The target is a glycosyltransferase from a Desulfobacterales bacterium.

Target sequence: MNKVSIILPTIRRIKAERCIEAALKYKGSVDVEIVQGFDTNRIGAPKMIKRLVDKSSHDLVMFLGDDTIPREGYMDGALKAMATLPDGWGLVGLNDQLNDGELLATHWLADKRLLPLLDGEFFHTGYWHCFCDRELTIRCKELSRYVYAPNAIINHDHPMKTGHPLTGDYGRVYSKKWFDHDSNLLADRSRNEWA

Starting nanobody, numbered sequentially along the chain: QVQLVESGGGSVQAGGSLRLSCAASGSTVSKYNFGWFRQAPGKEREGVAALLTRGGTAYYADSVKGRFTVSLDNAKNTVYLQMNSLKPEDTALYYCAARPLGVSVSKLFDGFAYWGQGTQVTVSA

Modelled complex:
């Protein structure tokens, strides 16, 4: 009955394989399409997610990070939460057990009917990495179409490992340059009512 | 931007206690999650404790669990690290760091953009 496209931007192939395995194991009776894309050019999550959403077949789209491990009940929990929204559609924030899902839809189940209300994009593609999920959450709350689903659990792999890395994707996406760009963009867009 | 200044470091004998303070200015502590980090000479910097301020949840590295406690005082705009039962291996430069609530992470000790200058803790046998 329910059909969901899981969009999975990937830079860590082995982690993504574990994510897909768990997502399919615990999907229940939901018909799931995996829409995976490899970010070989490092264009970043907002742009990769836009591309994968454009390729997806179903009206319901779930974003999962390649380092997440869905748990039993994650899909049913997200769908139950979706049903509580006005007319049964909007954005559901998933529980990654690390970030505050009341503030941040870091991972989500969404209905594509949101797209016209969000200027065609879930994560605004002007963001390089950070704060795109904060903007999405705020905008959907303003539309009264956001709910957090604490029972829709998708753990991060090895969440207690390491501090701030100086190299690789972590060194790039958490740099002062990237923080300043994205935080200034959020502030500017918020001041201009997301225009 | 939040600015962070650590204090309360010093020398103490093994078994002793110290309380580190991280005074924030330029913004309120309620807008951030906080981490305490330490770096001993010749070693990589490591996360010691994290505080998710909205929910009040604290996390600790295994090496300090049960001995260290992180807390926050909104009125003083200050984050604390209470360190009890100190050991010589706790000797390090200790840093406070802040991560805006709007920054999501895949690892607990990642994403800290604002750092203090550090305060030295030396534990003698």
């Amino acid at each position: 009955m329910n059909k969901v496209s899981i969009i999975l931007p990937t830079i860590r192939r082995i982690k993504a394989e574990r994510c897909i395995e768990a997502a399919l194991k615990y999907k229940g009776s939901v018909d799931v399409e995996i829409v995976q894309g490899f970010d070989t050019n490092r264009i970043g999550a907002p742009k990769m997610i836009k591309r994968l959403v454009d390729k997806s077949s179903h009206d319901l789209v779930m974003f999962l990070g390649d380092d997440t491990i869905p748990r039993e009940g994650y899909m049913d929990g997200a769908l139950k939460a979706m049903a509580t929204l006005p007319d049964g559609w909007g954005l559901v924030g998933l529980n990654d057990q690390l970030n505050d899902g009341e503030l941040l839809a870091t991972h989500w189940l969404a209905d594509k009917r949101l797209l016209p209300l969000l200027d065609g994009e879930f994560f605004h593609t002007g963001y390089w990495h950070c704060f795109c999920d904060r903007e999405l959450t705020i905008r959907c709350k303003e539309l009264s179409r956001y709910v957090y689903a604490p029972n829709a659990i998708i753990n991060h792999d090895h969440p207690m490992k390491t501090g701030h890395p100086l190299t690789g994707d972590y060194g790039r996406v958490y740099s002062k340059k990237w923080f300043d760009h994205d935080s200034n963009l959020l502030a500017d867009r918020s001041r201009n009512e997301w225009a | 931007q939040v600015q962070l200044v650590e204090s309360g470091g010093g020398s103490v004998q093994a078994g002793g206690s110290l309380r580190l303070s991280c005074a924030a200015s330029g913004s309120t502590v309620s807008k951030y999650n906080f981490g305490w980090f330490r770096q001993a000479p010749g070693k990589e910097r490591e996360g010691v404790a994290a505080l998710l301020t909205r929910g009040g949840t604290a996390y600790y590295a295994d090496s300090v669990k049960g001995r260290f406690t992180v807390s926050l005082d909104n009125a003083k705009n200050t984050v604390y690290l209470q360190m009890n039962s100190l050991k010589p291996e706790d000797t390090a430069l200790y840093y406070c760091a802040a991560r805006p609530l709007g920054v999501s992470v895949s690892k607990l000790f990642d994403g800290f953009a604002y750092w203090g200058q550090g305060t030295q803790v030396t534990v003698s046998a």

All structures and effects described here are computed, from predicted models assessed where the two proteins meet, and none is measured.

The first candidate changes F to Y at position 109, in the binder's CDR3, and predicted affinity is essentially unchanged. Either ring rests against the target's T162, and the added hydroxyl finds no partner. The starting design remains the reference.

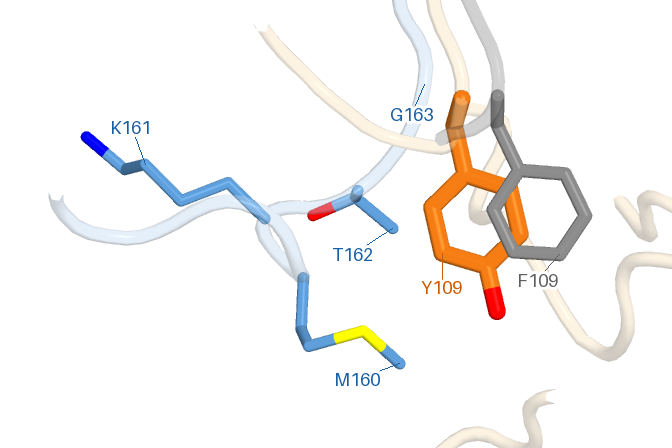
F to Y at position 109 near the target's M160 and T162, with the old side chain in gray, the new one in orange and target residues in blue. Each close-up shows one of several predicted models, with close polar atoms joined by dashes; a bond that most other predictions lack is treated as absent in the text.

Next come two CDR3 substitutions together, G to L at position 102 and G to P at position 111. Predicted affinity is much lower, and the binder cannot be placed reliably. In the reference, both glycines only graze the target, G111 near its Y174 and F179. Either change could restrict a flexible loop, and this candidate cannot separate them.

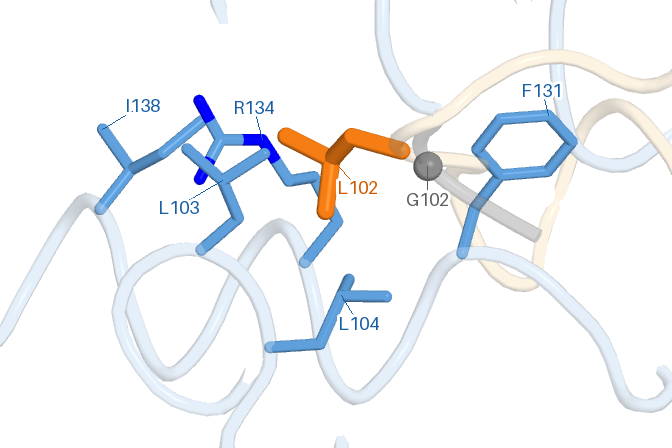
G to L at position 102, overlaid on the earlier pose, near the target's L103, F131 and R134.

With G to L at position 102 alone, predicted affinity is higher. Where glycine offers almost nothing, leucine lies against the target's L103 and R134, probably filling space at the interface. Elsewhere, the binder's V103 and S104 gain contact with the target's Y174. This candidate becomes the reference, and it points to proline as the likely problem in the previous pair.

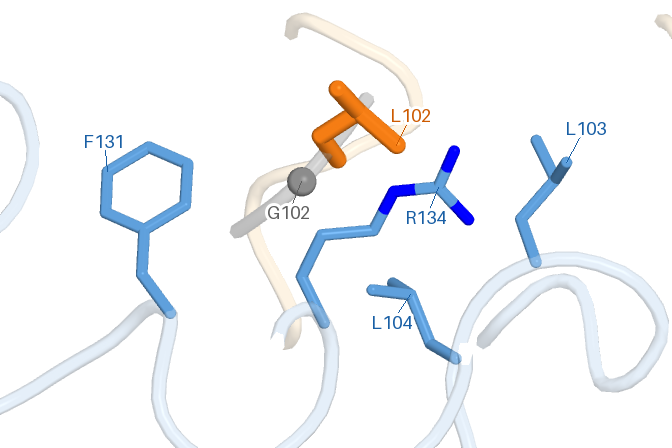
G to L at position 102 beside the target's L103, L104, F131 and R134.

Changing L to F at position 108 lowers predicted affinity. Both side chains touch the target's L98 and M160, but only the leucine version makes a backbone hydrogen bond with its P159. The binder's neighboring K107 also loses its bonds to the backbone of target D157 and H158. The larger ring may nudge the loop out of register, and leucine stays.

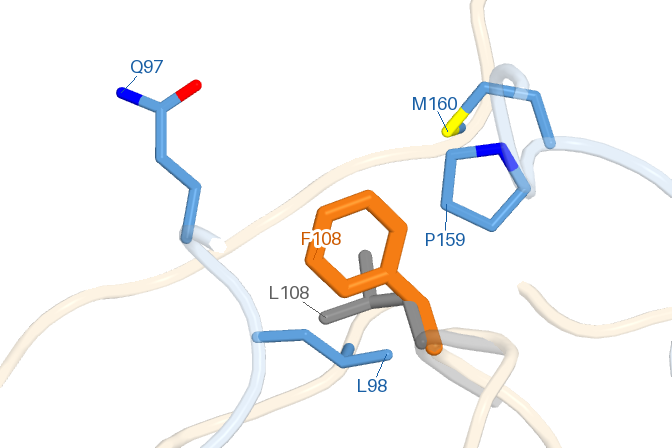
L to F at position 108 among the target's L98, P159 and M160.

A to L at position 113, late in CDR3, gives higher predicted affinity. Alanine touches the target's Y170, whereas leucine reaches its F179, and the binder's D110 regains contact with target Y174. A longer hydrophobic side chain seems to suit this aromatic patch. The new reference carries both L102 and L113.

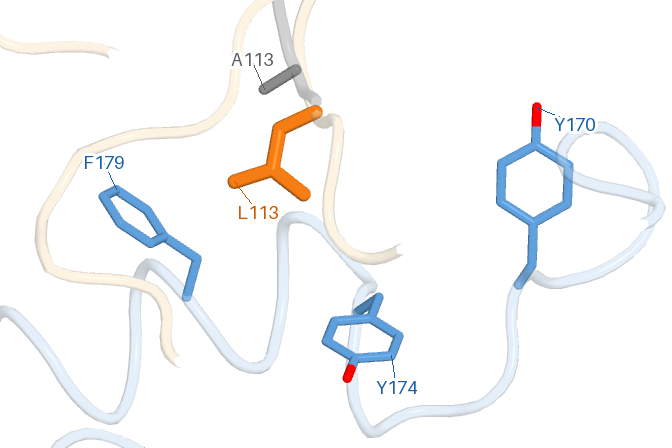
A to L at position 113 with the target's Y170, Y174 and F179.

In CDR2, Y to R at position 59 makes predicted affinity much lower and leaves the binding arrangement uncertain. The tyrosine leans on the target's M160, and a flexible, charged arginine is plausibly a poor replacement for a ring on that nonpolar surface. The substitution is dropped.

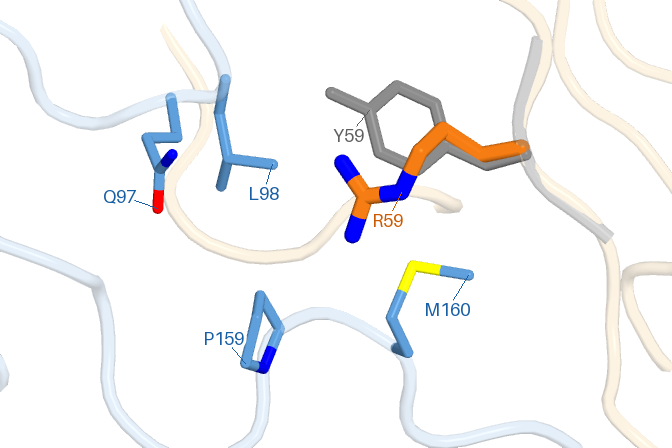
Y to R at position 59, overlaid on the earlier pose, near the target's L98 and M160.

The next candidate combines R to M at position 54 with R to Y at position 99. Predicted affinity falls far below the reference, with no trustworthy model of the complex. The binder's R54 normally contacts the target's L103 and forms a salt bridge with its D100, which methionine cannot do. The binder's R99 only skims target L98, but it could help shape CDR3, so neither change can be singled out. Both arginines stay.

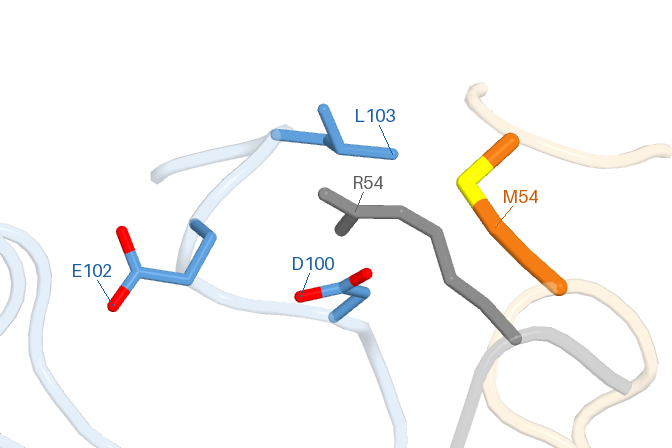
R to M at position 54 beside the target's D100, E102 and L103.

For V to P at position 103, predicted affinity is much lower. Valine sits against the target's Y174 and F179, and proline against its F131 and F179, so aromatic contact survives. Farther along the binder, however, S106 leaves target H156 and K107 loses its bonds to the target's backbone. Proline's rigidity probably distorts the loop, and valine is retained.

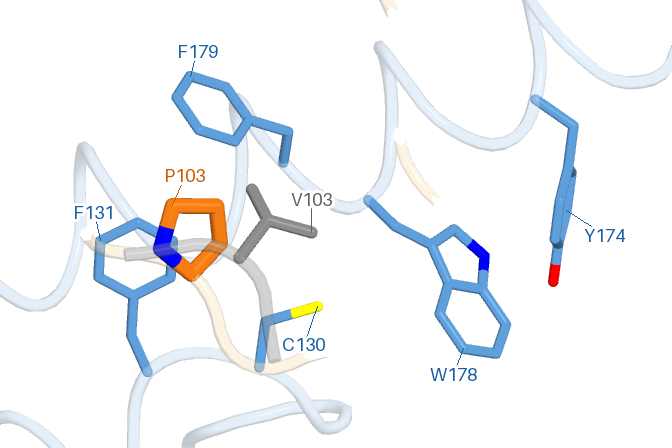
V to P at position 103 among the target's F131, Y174 and F179.

L to N at position 52, in CDR2, leaves predicted affinity about the same. Leucine hardly reaches the target's L98, while asparagine hydrogen bonds to that residue's backbone. The bond may only repay the cost of taking a polar group out of water. The reference stands.

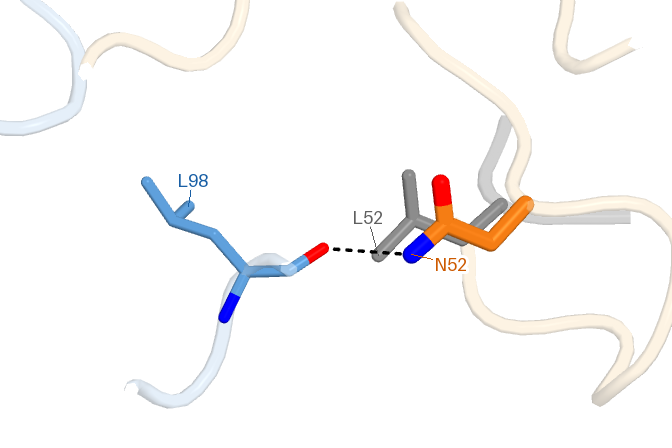
L to N at position 52 next to the target's L98.

When Y to W at position 59 is paired with P to D at position 100, predicted affinity is higher. Tryptophan keeps the tyrosine's contact with target M160 and extends to L98, as a broader ring can. At binder position 100, proline and aspartate both touch the target's F179. The wider hydrophobic contact is a tempting explanation, but neither substitution is tested alone. Both enter the reference.

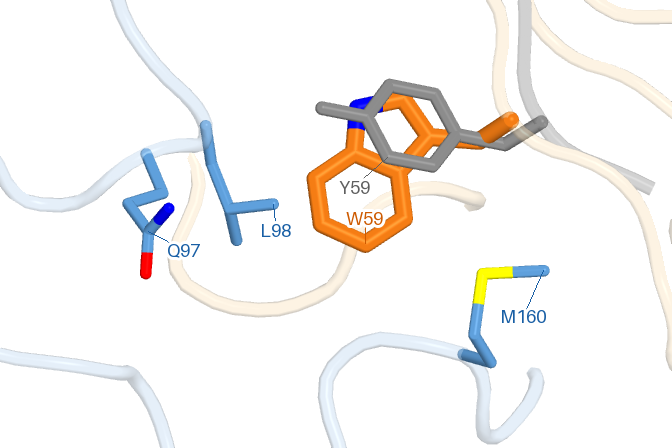
Y to W at position 59 with the target's Q97, L98 and M160.

S to A at position 104 together with G to R at position 111 brings much lower predicted affinity. Alanine gives up the serine's hydrogen bond to target D133, and arginine only brushes target C130. The binder shifts, pulling its W59 off the target's M160 and its V103 and V105 off Y174. Either substitution could contribute, and neither is kept.

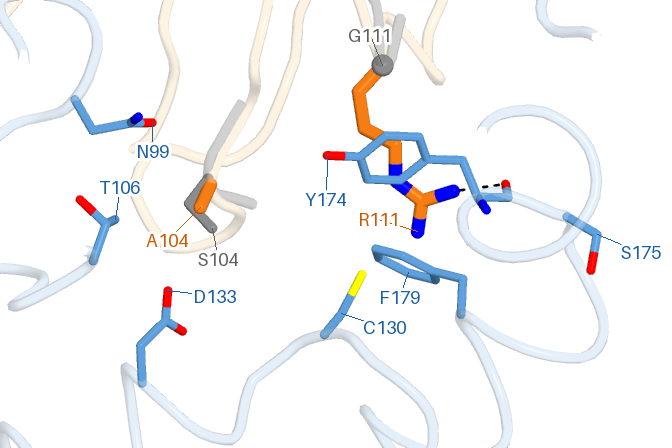
S to A at position 104 and G to R at position 111, with the target's C130, D133 and Y174.

Combining K to N at position 107 with G to R at position 111 produces no real change in predicted affinity. Asparagine removes a positive charge near the target's K15 and bonds to the backbone of its H158, P159 and K161, where lysine uses D157 and H158. Arginine now forms a salt bridge with target D169 and lies against Y174, but the binder's V103 and V105 lose that tyrosine. Gains and losses appear to cancel, so the reference holds.

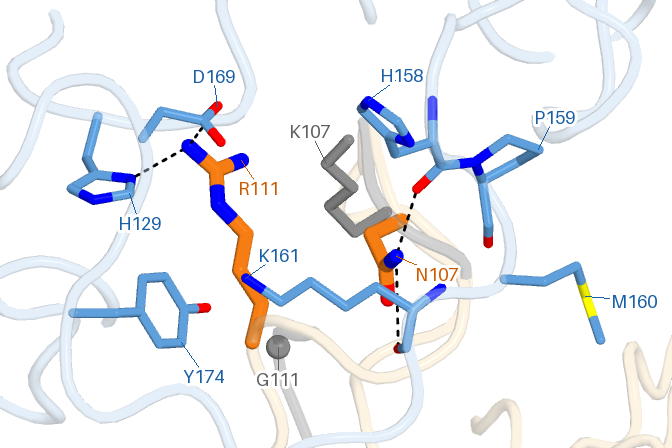
K to N at position 107 and G to R at position 111, with the target's H158, P159, K161, D169 and Y174.

On its own, G to R at position 111 lowers predicted affinity. The arginine makes no salt bridge here and merely grazes the target's H129 and C130. As in the other R111 candidates, the binder's V103 and V105 lose target Y174. This suggests that arginine disturbs the loop's seating and that N107 compensates in the previous candidate. Glycine stays.

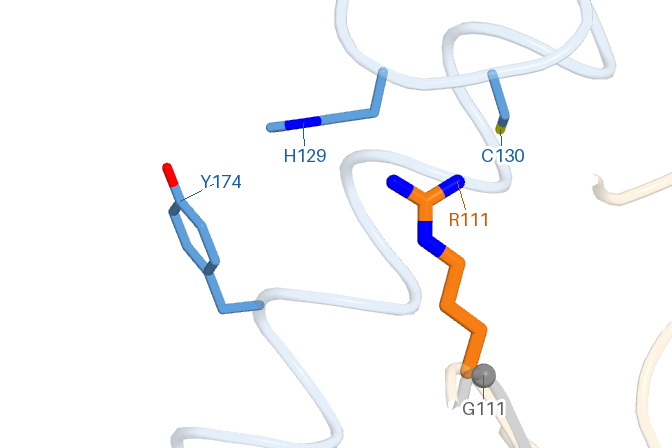
G to R at position 111 near the target's H129, C130 and Y174.

Predicted affinity holds steady with S to T at position 106. Both small hydroxyl side chains touch the target's H156, so the extra methyl group seems to be tolerated without adding much. The reference keeps serine.

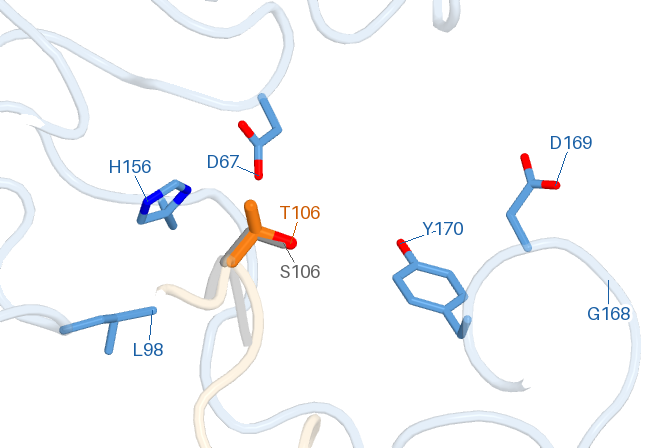
S to T at position 106 near the target's D67, L98 and H156.

S to G at position 104 also leaves predicted affinity level. The hydrogen bond to target D133 disappears, but the glycine's backbone bonds to target Y174 instead. The D133 bond is therefore apparently replaceable, at least by a residue flexible enough to find another partner. Serine is still carried forward.

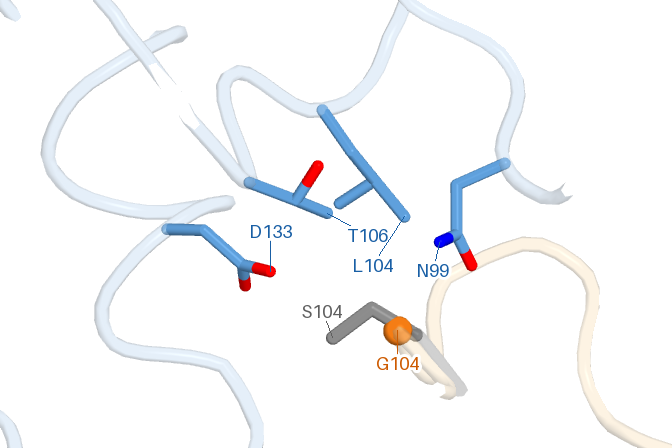
S to G at position 104 with the target's N99, T106 and D133.

With G to V at position 111, predicted affinity is much lower and no dependable complex emerges. Glycine makes only a glancing contact with the target's Y174, yet no replacement here has improved on it. The loop may need its small size or its unusual backbone freedom, and branched valine offers neither. The reference is unchanged.

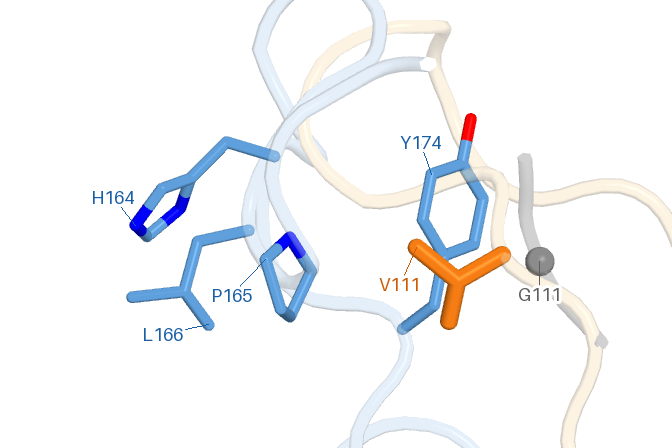
G to V at position 111, overlaid on the earlier pose, near the target's H164, P165, L166 and Y174.

S to D at position 104, made alongside Y to R at position 114, yields much lower predicted affinity and an unresolved binding position. Aspartate would put a negative charge where serine bonds to the target's acidic D133, making repulsion a reasonable guess. The binder's Y114 has little contact with target F179, but its replacement may matter too. Neither substitution is adopted.

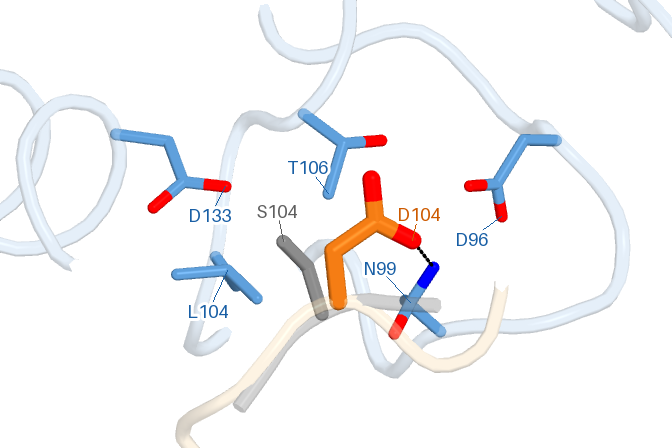
S to D at position 104 near the target's D96, N99 and D133.

The best design overall carries Y to W at position 59, P to D at position 100, G to L at position 102 and A to L at position 113. Its predicted affinity is much higher than that of the starting nanobody, and its interface is modelled with confidence.

Final sequence: QVQLVESGGGSVQAGGSLRLSCAASGSTVSKYNFGWFRQAPGKEREGVAALLTRGGTAWYADSVKGRFTVSLDNAKNTVYLQMNSLKPEDTALYYCAARDLLVSVSKLFDGFLYWGQGTQVTVSA

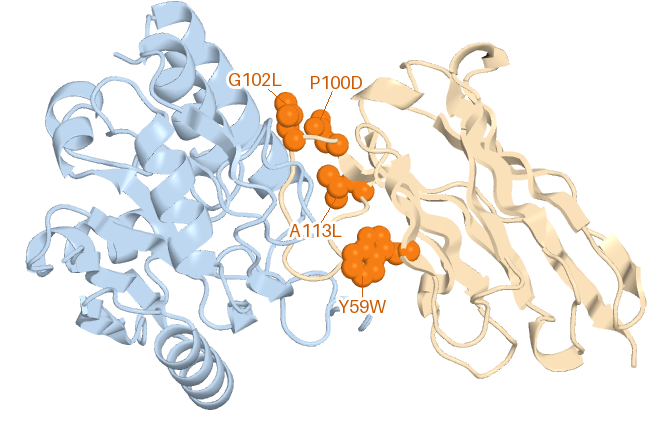
The final complex, with the target in pale blue, the binder in pale orange and side chains that differ from the start as orange spheres.

Against this target, the predictions favor hydrophobic contact from a CDR3 that keeps its shape, with support from CDR2. On the binder, they favor leucine at 102 against the target's L103, F131 and R134, valines at 103 and 105 against its Y174, and leucine at 113 against its F179. The target's L98 and M160 suit leucine at binder position 108 and an aromatic ring at 59, with tryptophan there favored in combination with the binder's D100.

Polar contacts complete the modelled interface. The binder's R54 pairs with target D100, while its K107 and L108 bond to the target's backbone from D157 to P159. Small, uncharged residues fit binder positions 104, where serine and glycine perform alike, and 106, where serine and threonine do.

The predictions argue for keeping glycine at binder position 111 and against proline at 103, phenylalanine at 108 and arginine at 59. Removing R54 or placing an acid at 104 also looks risky, although each is seen only alongside another substitution.